# Mutating a nanobody against an ACT domain-containing protein

The target was an ACT domain-containing protein from Hyphomicrobiales.

Target sequence: MTNLAQPFVLTLTCDDRAGIVAAVTSQLHVLDTNIVESNQYWDRATNCFFMRIAFTPSGETSADRIERGLAPVLGQFEMQGRLIDCRKVTS

Starting nanobody, numbered sequentially along the chain: QVQLQESGGGLVQPGGSLRLSCAASGSSGPLAVMGWYRQPPGKQREWVATININGIAGYADSVKGRFAISRDNAKNTVYLQMNDLKPEDTAVYYCNAIDRRIDSWGQGTQVTVSS

Predicted structure:
Amino acid sequence: MTNLAQPFVLTLTCDDRAGIVAAVTSQLHVLDTNIVESNQYWDRATNCFFMRIAFTPSGETSADRIERGLAPVLGQFEMQGRLIDCRKVTS
Amino acid sequence: QVQLQESGGGLVQPGGSLRLSCAASGSSGPLAVMGWYRQPPGKQREWVATININGIAGYADSVKGRFAISRDNAKNTVYLQMNDLKPEDTAVYYCNAIDRRIDSWGQGTQVTVSS
């Protein structure tokens, strides 16, 4: 088990729509990442969807590159998203 | 290594149209995300539109309804149809392609909208 690298964490919010999880995870796959943890919540009273994904890249990458790669999917579902690069850890 | 070549820029009057093309070479297949960015004179590069391999597109608010991005996966080419052009659209337009470990930029094509 090689879990020494800190992951990226992506948090997303939008109105719930069919296919969000599939679209996001498929796009992360083509960006050469490995999903470590995925949590989704649907607030039925407000129809608000929330998703948090932790993932690690297979090679060198940047938060900017990942954000540019996710832009089509974020636009499709009109998501608000935040990407955190957890690799920038102060020890 | 992926190389990108933009074409289709030029001088156009306000209200006019241009179609930009960006052909990718050096890839064994369609690239996961292709898109257009622009750098207006004296300003930072800004996002215009991106499209993934399945045809899902996103647009900056400033161009929604006027610009349309599309792609031809067989030709590994992305297009930007720019309609109702305004002086504010004047910029160098750059193509970008992203796939796995690839992050390639074109050299840019100038679009000038002269009032």

All structures and effects on binding were determined by computation and not by experiment.

## Variant 1: I98→T

Should I98→T be adopted, the model indicated, the target would be held more weakly. In the binder's CDR3, I98 had rested against R65 and R68 on a target helix. Arginine has a long hydrocarbon stem beneath its charged tip, and the smaller, more polar threonine may have covered these stems less well. The variant could not be placed reliably, and the starting sequence remained the working design.

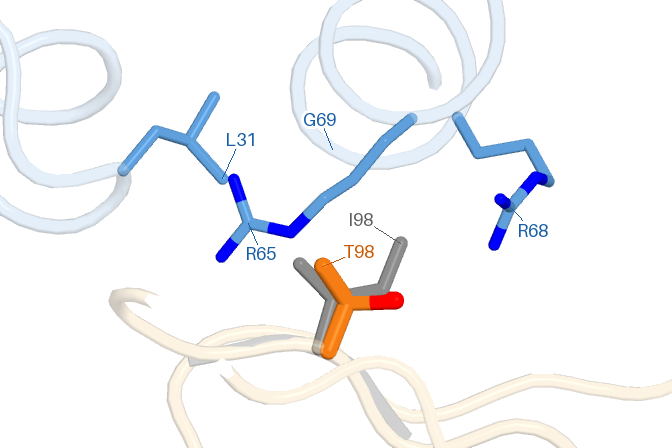
I98→T near target L31, R65, R68 and G69, superimposed on the earlier pose, with the old side chain gray, the new one orange and target residues blue. Throughout, dashed lines are the polar contacts of just the one model drawn; the discussion ignores those that don't recur across predictions.

## Variant 2: A32→L, V33→Y and I98→Q

The combination of A32→L, V33→Y and I98→Q was predicted to hurt binding. In CDR1, A32 had touched target V30, while V33 lay against target G69 and P72. Both mutations added bulk where small residues already reached the surface, and glutamine made position 98 polar. No dependable pose emerged to separate these effects, and the variant was set aside.

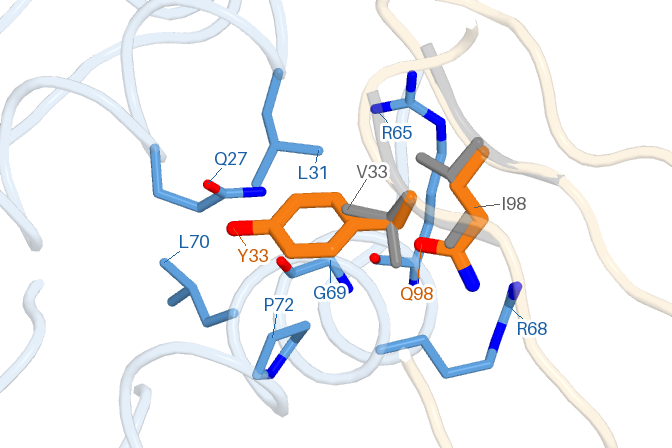
I98→Q and V33→Y overlaid on the earlier pose, near target Q27, L31, R65, R68, G69, L70 and P72.

## Variant 3: T50→Y

The modeled complex suggested that T50→Y greatly tightened binding relative to the working design. Threonine at this CDR2 position had contacted only target P72. Tyrosine kept that contact and also reached target R68, while the binder's framework Y37 gained a hydrogen bond to target D64. An aromatic ring offers a broad face to both proline and arginine, which plausibly explained the gain. This variant became the working design.

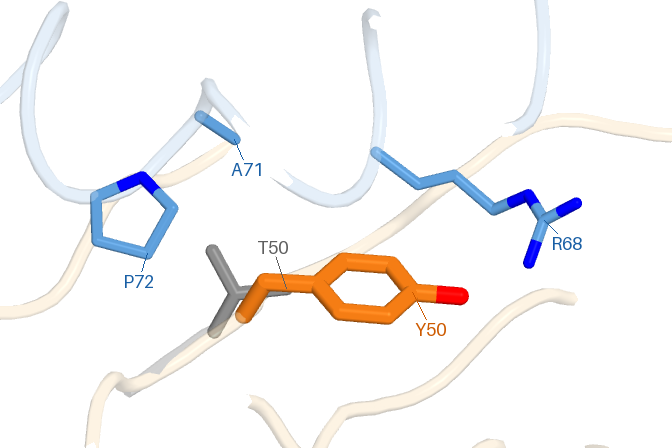
T50→Y beside target R68, A71 and P72.

## Variant 4: G55→R and A57→V

When G55→R and A57→V were evaluated together, the binder was predicted to bind far more weakly than the working design. Neither glycine nor arginine at CDR2 position 55 made lasting contact with the target. A57 had grazed target P72, G75 and Q76, and valine grazed only P72 and Q76. Such small differences did not explain the loss. The pair was not kept.

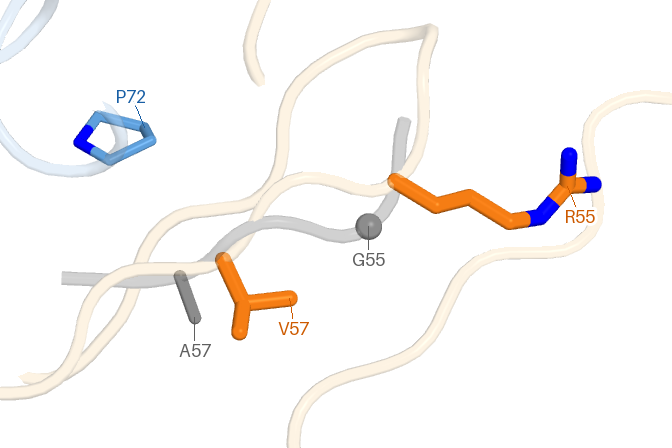
A57→V and G55→R, with target P72.

## Variant 5: V33→N

The binder with V33→N was a much weaker predicted hit than the working design. Valine had sat against target G69, whose lack of a side chain lets a small nonpolar group approach the helix closely. Asparagine may have brought an amide there without a hydrogen-bonding partner, although its pose was too uncertain to tell. V33 was retained.

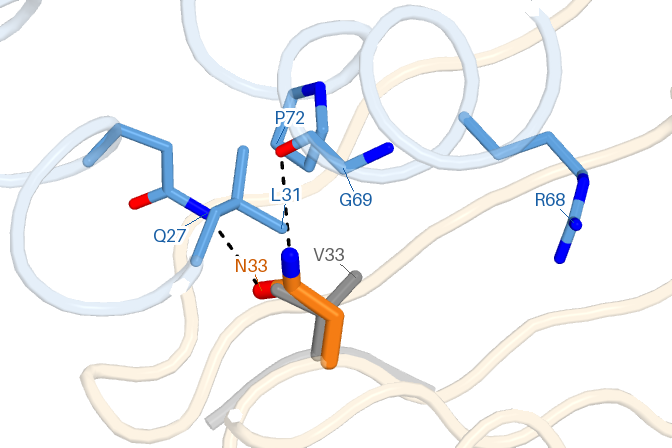
V33→N among target Q27, L31, R68, G69 and P72.

## Variant 6: A57→V

For predicted binding, A57→V alone was very harmful. Alanine had only brushed target P72, G75 and Q76, and the valine variant had no trustworthy pose, so the contacts supplied no cause. The result did show that valine could lower the prediction in this particular background without G55→R. The working design was unchanged.

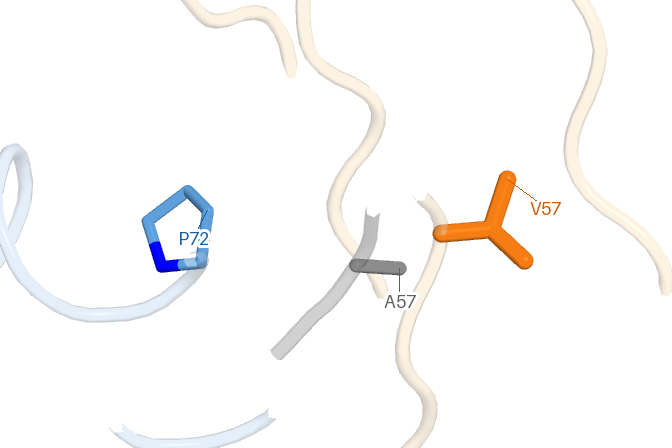
A57→V next to target P72.

## Variant 7: I56→R and I98→K

Were I56→R and I98→K adopted, the target would be expected to be held far more weakly. I56 in CDR2 had leaned on target P72 and Q76, and I98 on target R65 and R68. Both nonpolar contacts were exchanged for positive charges, and lysine could have been repelled by the two arginines. The model settled on no arrangement and neither mutation was tested alone. Both were discarded.

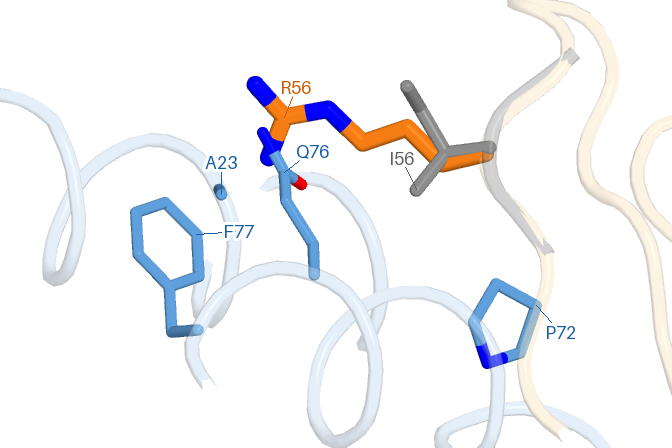
I56→R superimposed on the earlier pose, near target A23, P72, Q76 and F77.

## Variant 8: D99→S

The D99→S change hurt predicted binding severely. This CDR3 aspartate had made only glancing contact with target V30 and R65. Serine removed a negative charge near an arginine, but such marginal contacts did not account for so large a drop, and the variant's position on the target was unresolved. D99 stayed in the working design.

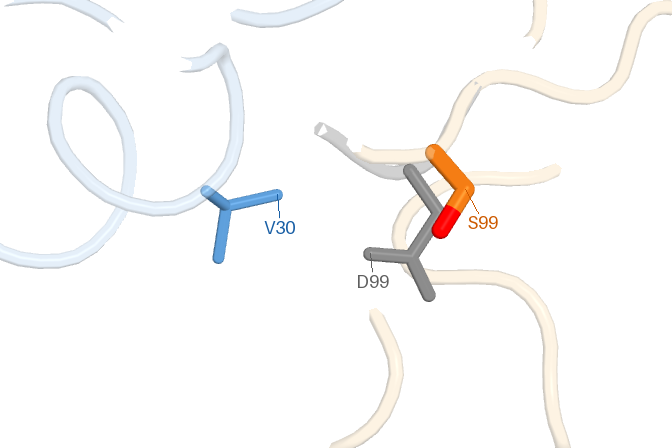
D99→S near target V30.

## Variant 9: Y50→K, A57→G and I98→V

Modeling suggested that Y50→K, A57→G and I98→V together greatly loosened binding. Lysine replaced the ring lying on target R68 and P72 with a flexible, positive chain. Glycine removed the methyl group near target P72, G75 and Q76, and valine shortened the side chain against target R65 and R68. Any of these could have contributed, and no clear pose distinguished them. None was carried forward.

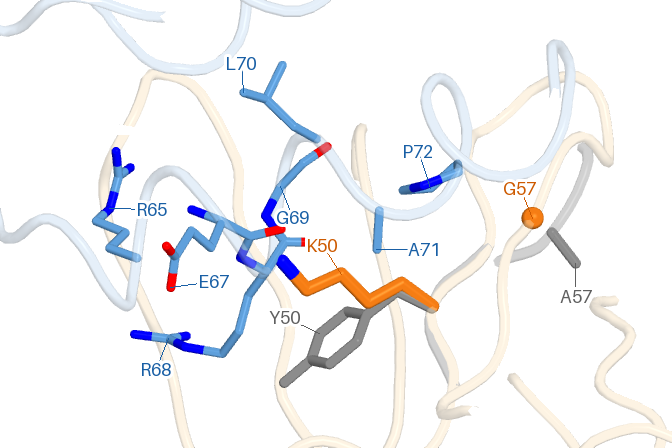
Y50→K and A57→G overlaid on the earlier pose, with target R65, E67, R68, G69, L70, A71 and P72.

## Variant 10: Y50→R

On evaluation, Y50→R gave a binder predicted to bind much more weakly than the working design. Tyrosine's contacts with target R68 and P72 gave way to an uncertain pose. Arginine, like lysine in the preceding variant, would have brought positive charge close to R68, so repulsion was a reasonable inference. Y50 was kept.

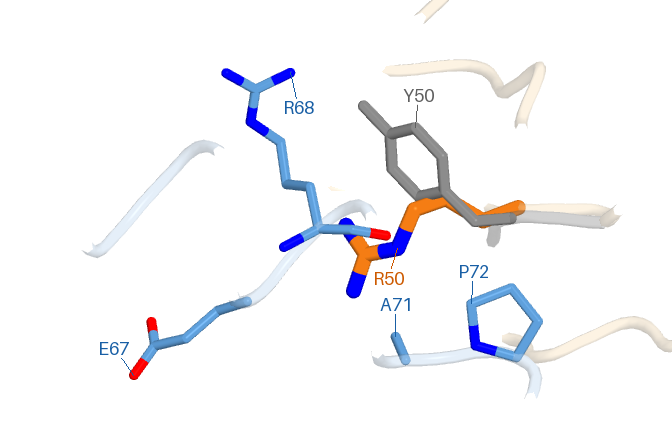
Y50→R beside target E67, R68, A71 and P72.

## Variant 11: N52→L, I98→E and D99→L

The binder with N52→L, I98→E and D99→L was computed to be a far weaker hit. N52 in CDR2 had rested on target P72, and D99 had skimmed target V30 and R65; leucine made both positions nonpolar. Glutamate at 98 might have paired with target R65 or R68, but charge complementarity was not enough in this combination. The complex could not be modeled with confidence, and the variant was dropped.

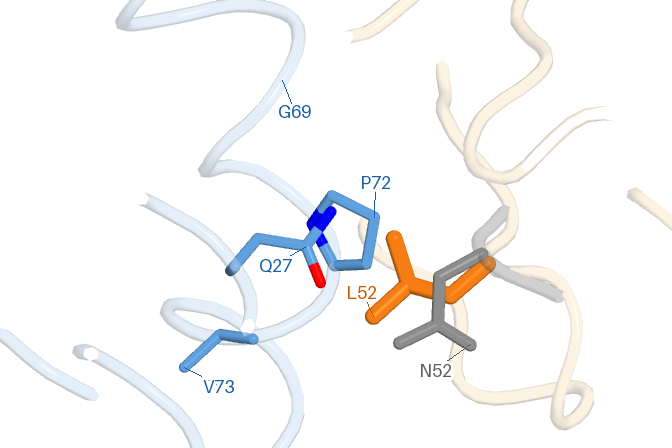
N52→L superimposed on the earlier pose, near target Q27, G69, P72 and V73.

## Variant 12: I56→M and D99→S

For binding to the target, I56→M with D99→S was predicted to be beneficial. Isoleucine had reached target P72 and Q76, whereas the longer, flexible methionine also reached A23, V73 and F77, a largely nonpolar patch. The backbone of S99 hydrogen-bonded to target R65, and binder V33 picked up contact with target P72. Meanwhile, binder R100 lost its backbone bond to target V30, and binder I102 lost its own to R65.

Because D99→S alone had fared badly, methionine's wider reach was the likelier source of the gain, but I56→M was never isolated. Both mutations entered the working design.

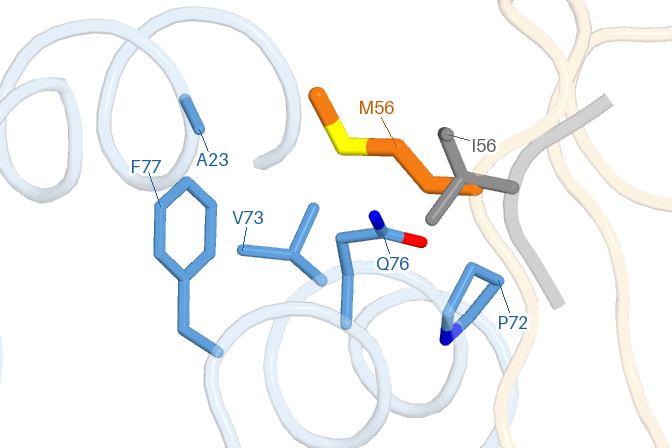
I56→M among target A23, P72, V73, Q76 and F77.

## Variant 13: N96→D and S99→P

Should N96→D and S99→P be adopted, the predicted hold on the target would be far weaker. In CDR3, N96 had hydrogen-bonded to target R68 and the S99 backbone to target R65. Neither replacement kept a stable contact, although aspartate might have been expected to attract arginine. Proline lacks an amide hydrogen and restricts the backbone, so it may have reshaped the loop.

Binder Y37 and W47 made new contacts with R68, and Y50 with target G69, but V33 left G69 and P72, and I98 left R68. The pair was rejected.

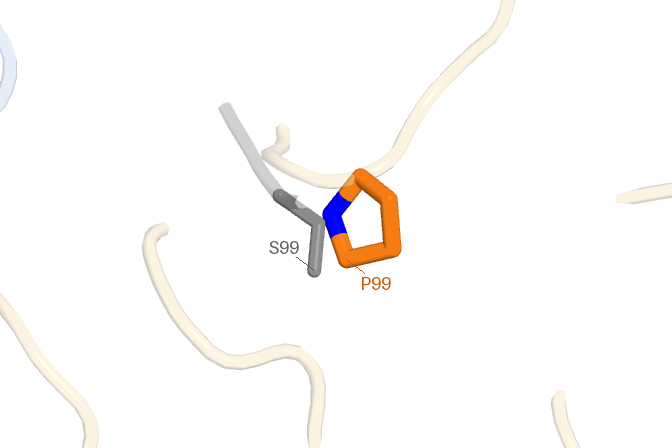
S99→P, with no target residue close enough to be drawn.

## Variant 14: G55→R and A57→V

In the working design that now carried M56 and S99, the G55→R and A57→V change was roughly neutral for predicted binding. Position 55 again stayed clear of the target. V57, however, formed a backbone-to-backbone hydrogen bond with target Q76, where alanine had made only light contact. The same pair had been very costly earlier, so the neighboring M56 may have altered how the loop sat. With no clear gain, the pair was not adopted.

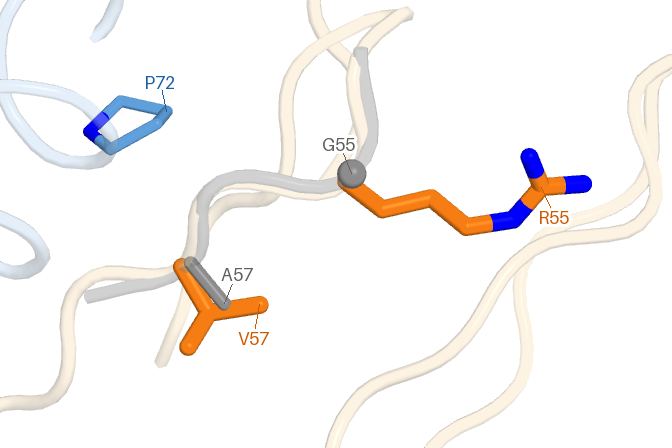
A57→V and G55→R, shown with target P72.

## Variant 15: G58→L and R100→N

The modeled complex suggested that G58→L with R100→N loosened binding greatly. In CDR3, asparagine preserved R100's contact with target D32 and its backbone bond to target R65, but could not form the salt bridge to D32. In CDR2, leucine pressed on target A71, which glycine had only grazed.

Binder Y50 gained a hydrogen bond to target R68 but left target P72, while binder Y37 lost its packing against R68 and M56 lost target F77. Either the missing charge or the added bulk could have been responsible, and neither mutation was kept.

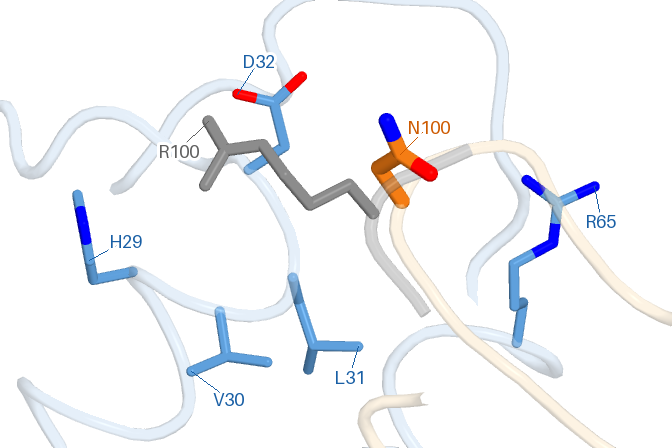
R100→N near target H29, V30, L31, D32 and R65.

## Variant 16: N52→R and M56→W

Evaluated together, N52→R and M56→W gave far weaker predicted binding than the working design. N52 had hydrogen-bonded to target Q27 and touched P72, while M56 fitted among target A23, P72, V73, Q76 and F77. A long arginine and a rigid tryptophan may have crowded this region, though no reliable pose was available to show it. The working design stood.

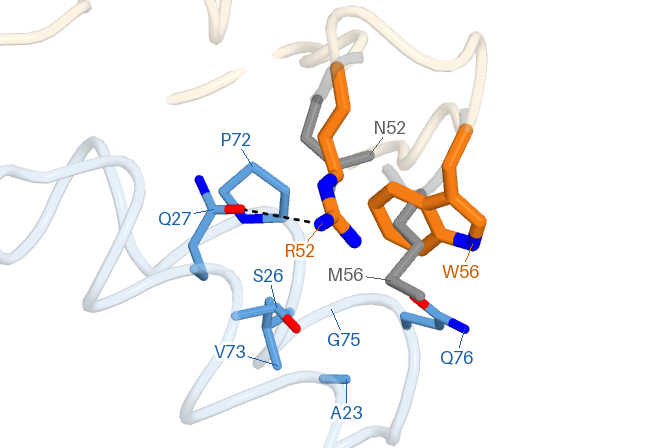
M56→W and N52→R, with target A23, S26, Q27, P72, V73, G75 and Q76.

## Variant 17: V33→A, N52→T and I98→Y

The binder with V33→A, N52→T and I98→Y was a much weaker hit in the prediction. Alanine offered less surface to target G69 and P72, threonine might not have reached target Q27 as asparagine had, and tyrosine added a large ring beside target R65 and R68. The binding mode was uncertain and the effects could not be separated. The variant was set aside.

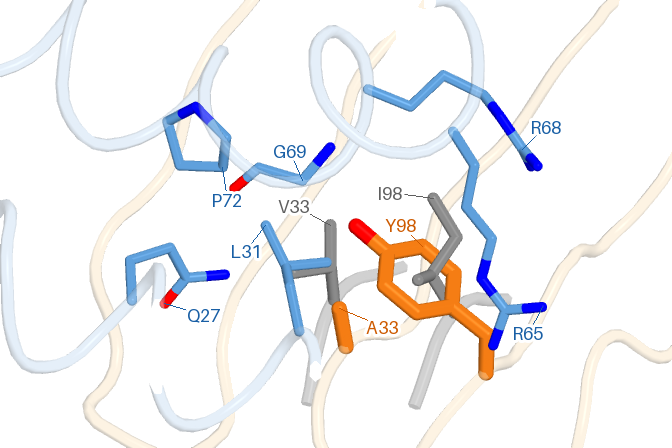
I98→Y and V33→A near target Q27, L31, R65, R68, G69 and P72.

## Variant 18: Y50→T, A57→V and R101→G

For predicted binding, the combination of Y50→T, A57→V and R101→G was beneficial. Restoring threonine at 50 gave up contact with target R68 but kept P72. In place of alanine's light touch, the V57 backbone hydrogen-bonded to target Q76, including its backbone. In CDR3, glycine exchanged R101's salt bridge to target D32 for a backbone hydrogen bond to the same residue. Binder I102 regained its backbone bond to target R65 as R100 lost its own.

The new backbone bonds may have outweighed the lost side-chain contacts, but no single mutation could be credited. All three were adopted.

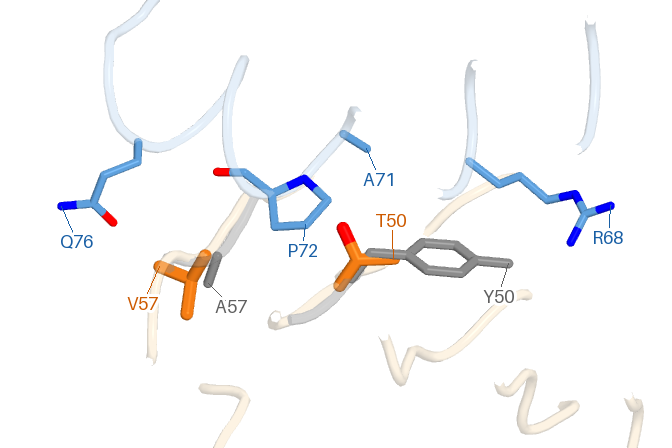
Y50→T and A57→V beside target R68, A71, P72 and Q76.

## The resulting design

Variant 18 was the best design overall. It differed from the start by I56→M, A57→V, D99→S and R101→G, had a confidently modeled interface, and was predicted to bind far better than the starting nanobody.

Final sequence: QVQLQESGGGLVQPGGSLRLSCAASGSSGPLAVMGWYRQPPGKQREWVATININGMVGYADSVKGRFAISRDNAKNTVYLQMNDLKPEDTAVYYCNAISRGIDSWGQGTQVTVSS

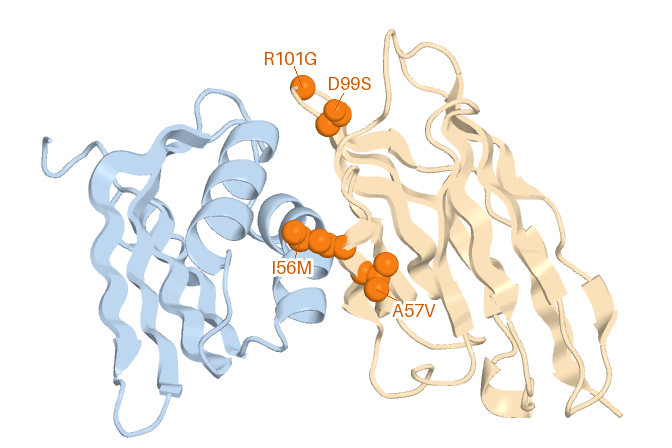
The whole final complex, with the target pale blue, the binder pale orange and the side chains that differ from the start as orange spheres.

## What the predictions favored against this target

The predictions favored a binder that covered the target's helical surface from R65 to F77. Around target G69 and P72, they favored a small nonpolar residue at binder position 33, with N52 bonding to nearby target Q27. The patch formed by target A23, P72, V73 and F77 suited a flexible, nonpolar methionine at 56. Position 50 accepted tyrosine or threonine, depending on the background.

Target R65 and R68 called for both nonpolar and polar partners. Binder I98 covered both, while N96 hydrogen-bonded to R68, D103 formed a salt bridge with it, and framework Y37 and W105 lay against it. The backbones of S99 and I102 bonded to R65. At target D32, the favored design kept the salt bridge from R100, while R101 could be spared.

The predictions disfavored positive charge at 50, asparagine at 33, and every variant that replaced I98 or N52, although most of those carried other mutations too. Arginine or tryptophan at 56 and proline at 99 likewise appeared only in unfavorable combinations. V57 and S99 were each costly when introduced alone, yet both belonged to the best design, so they were favored only in the company of other changes.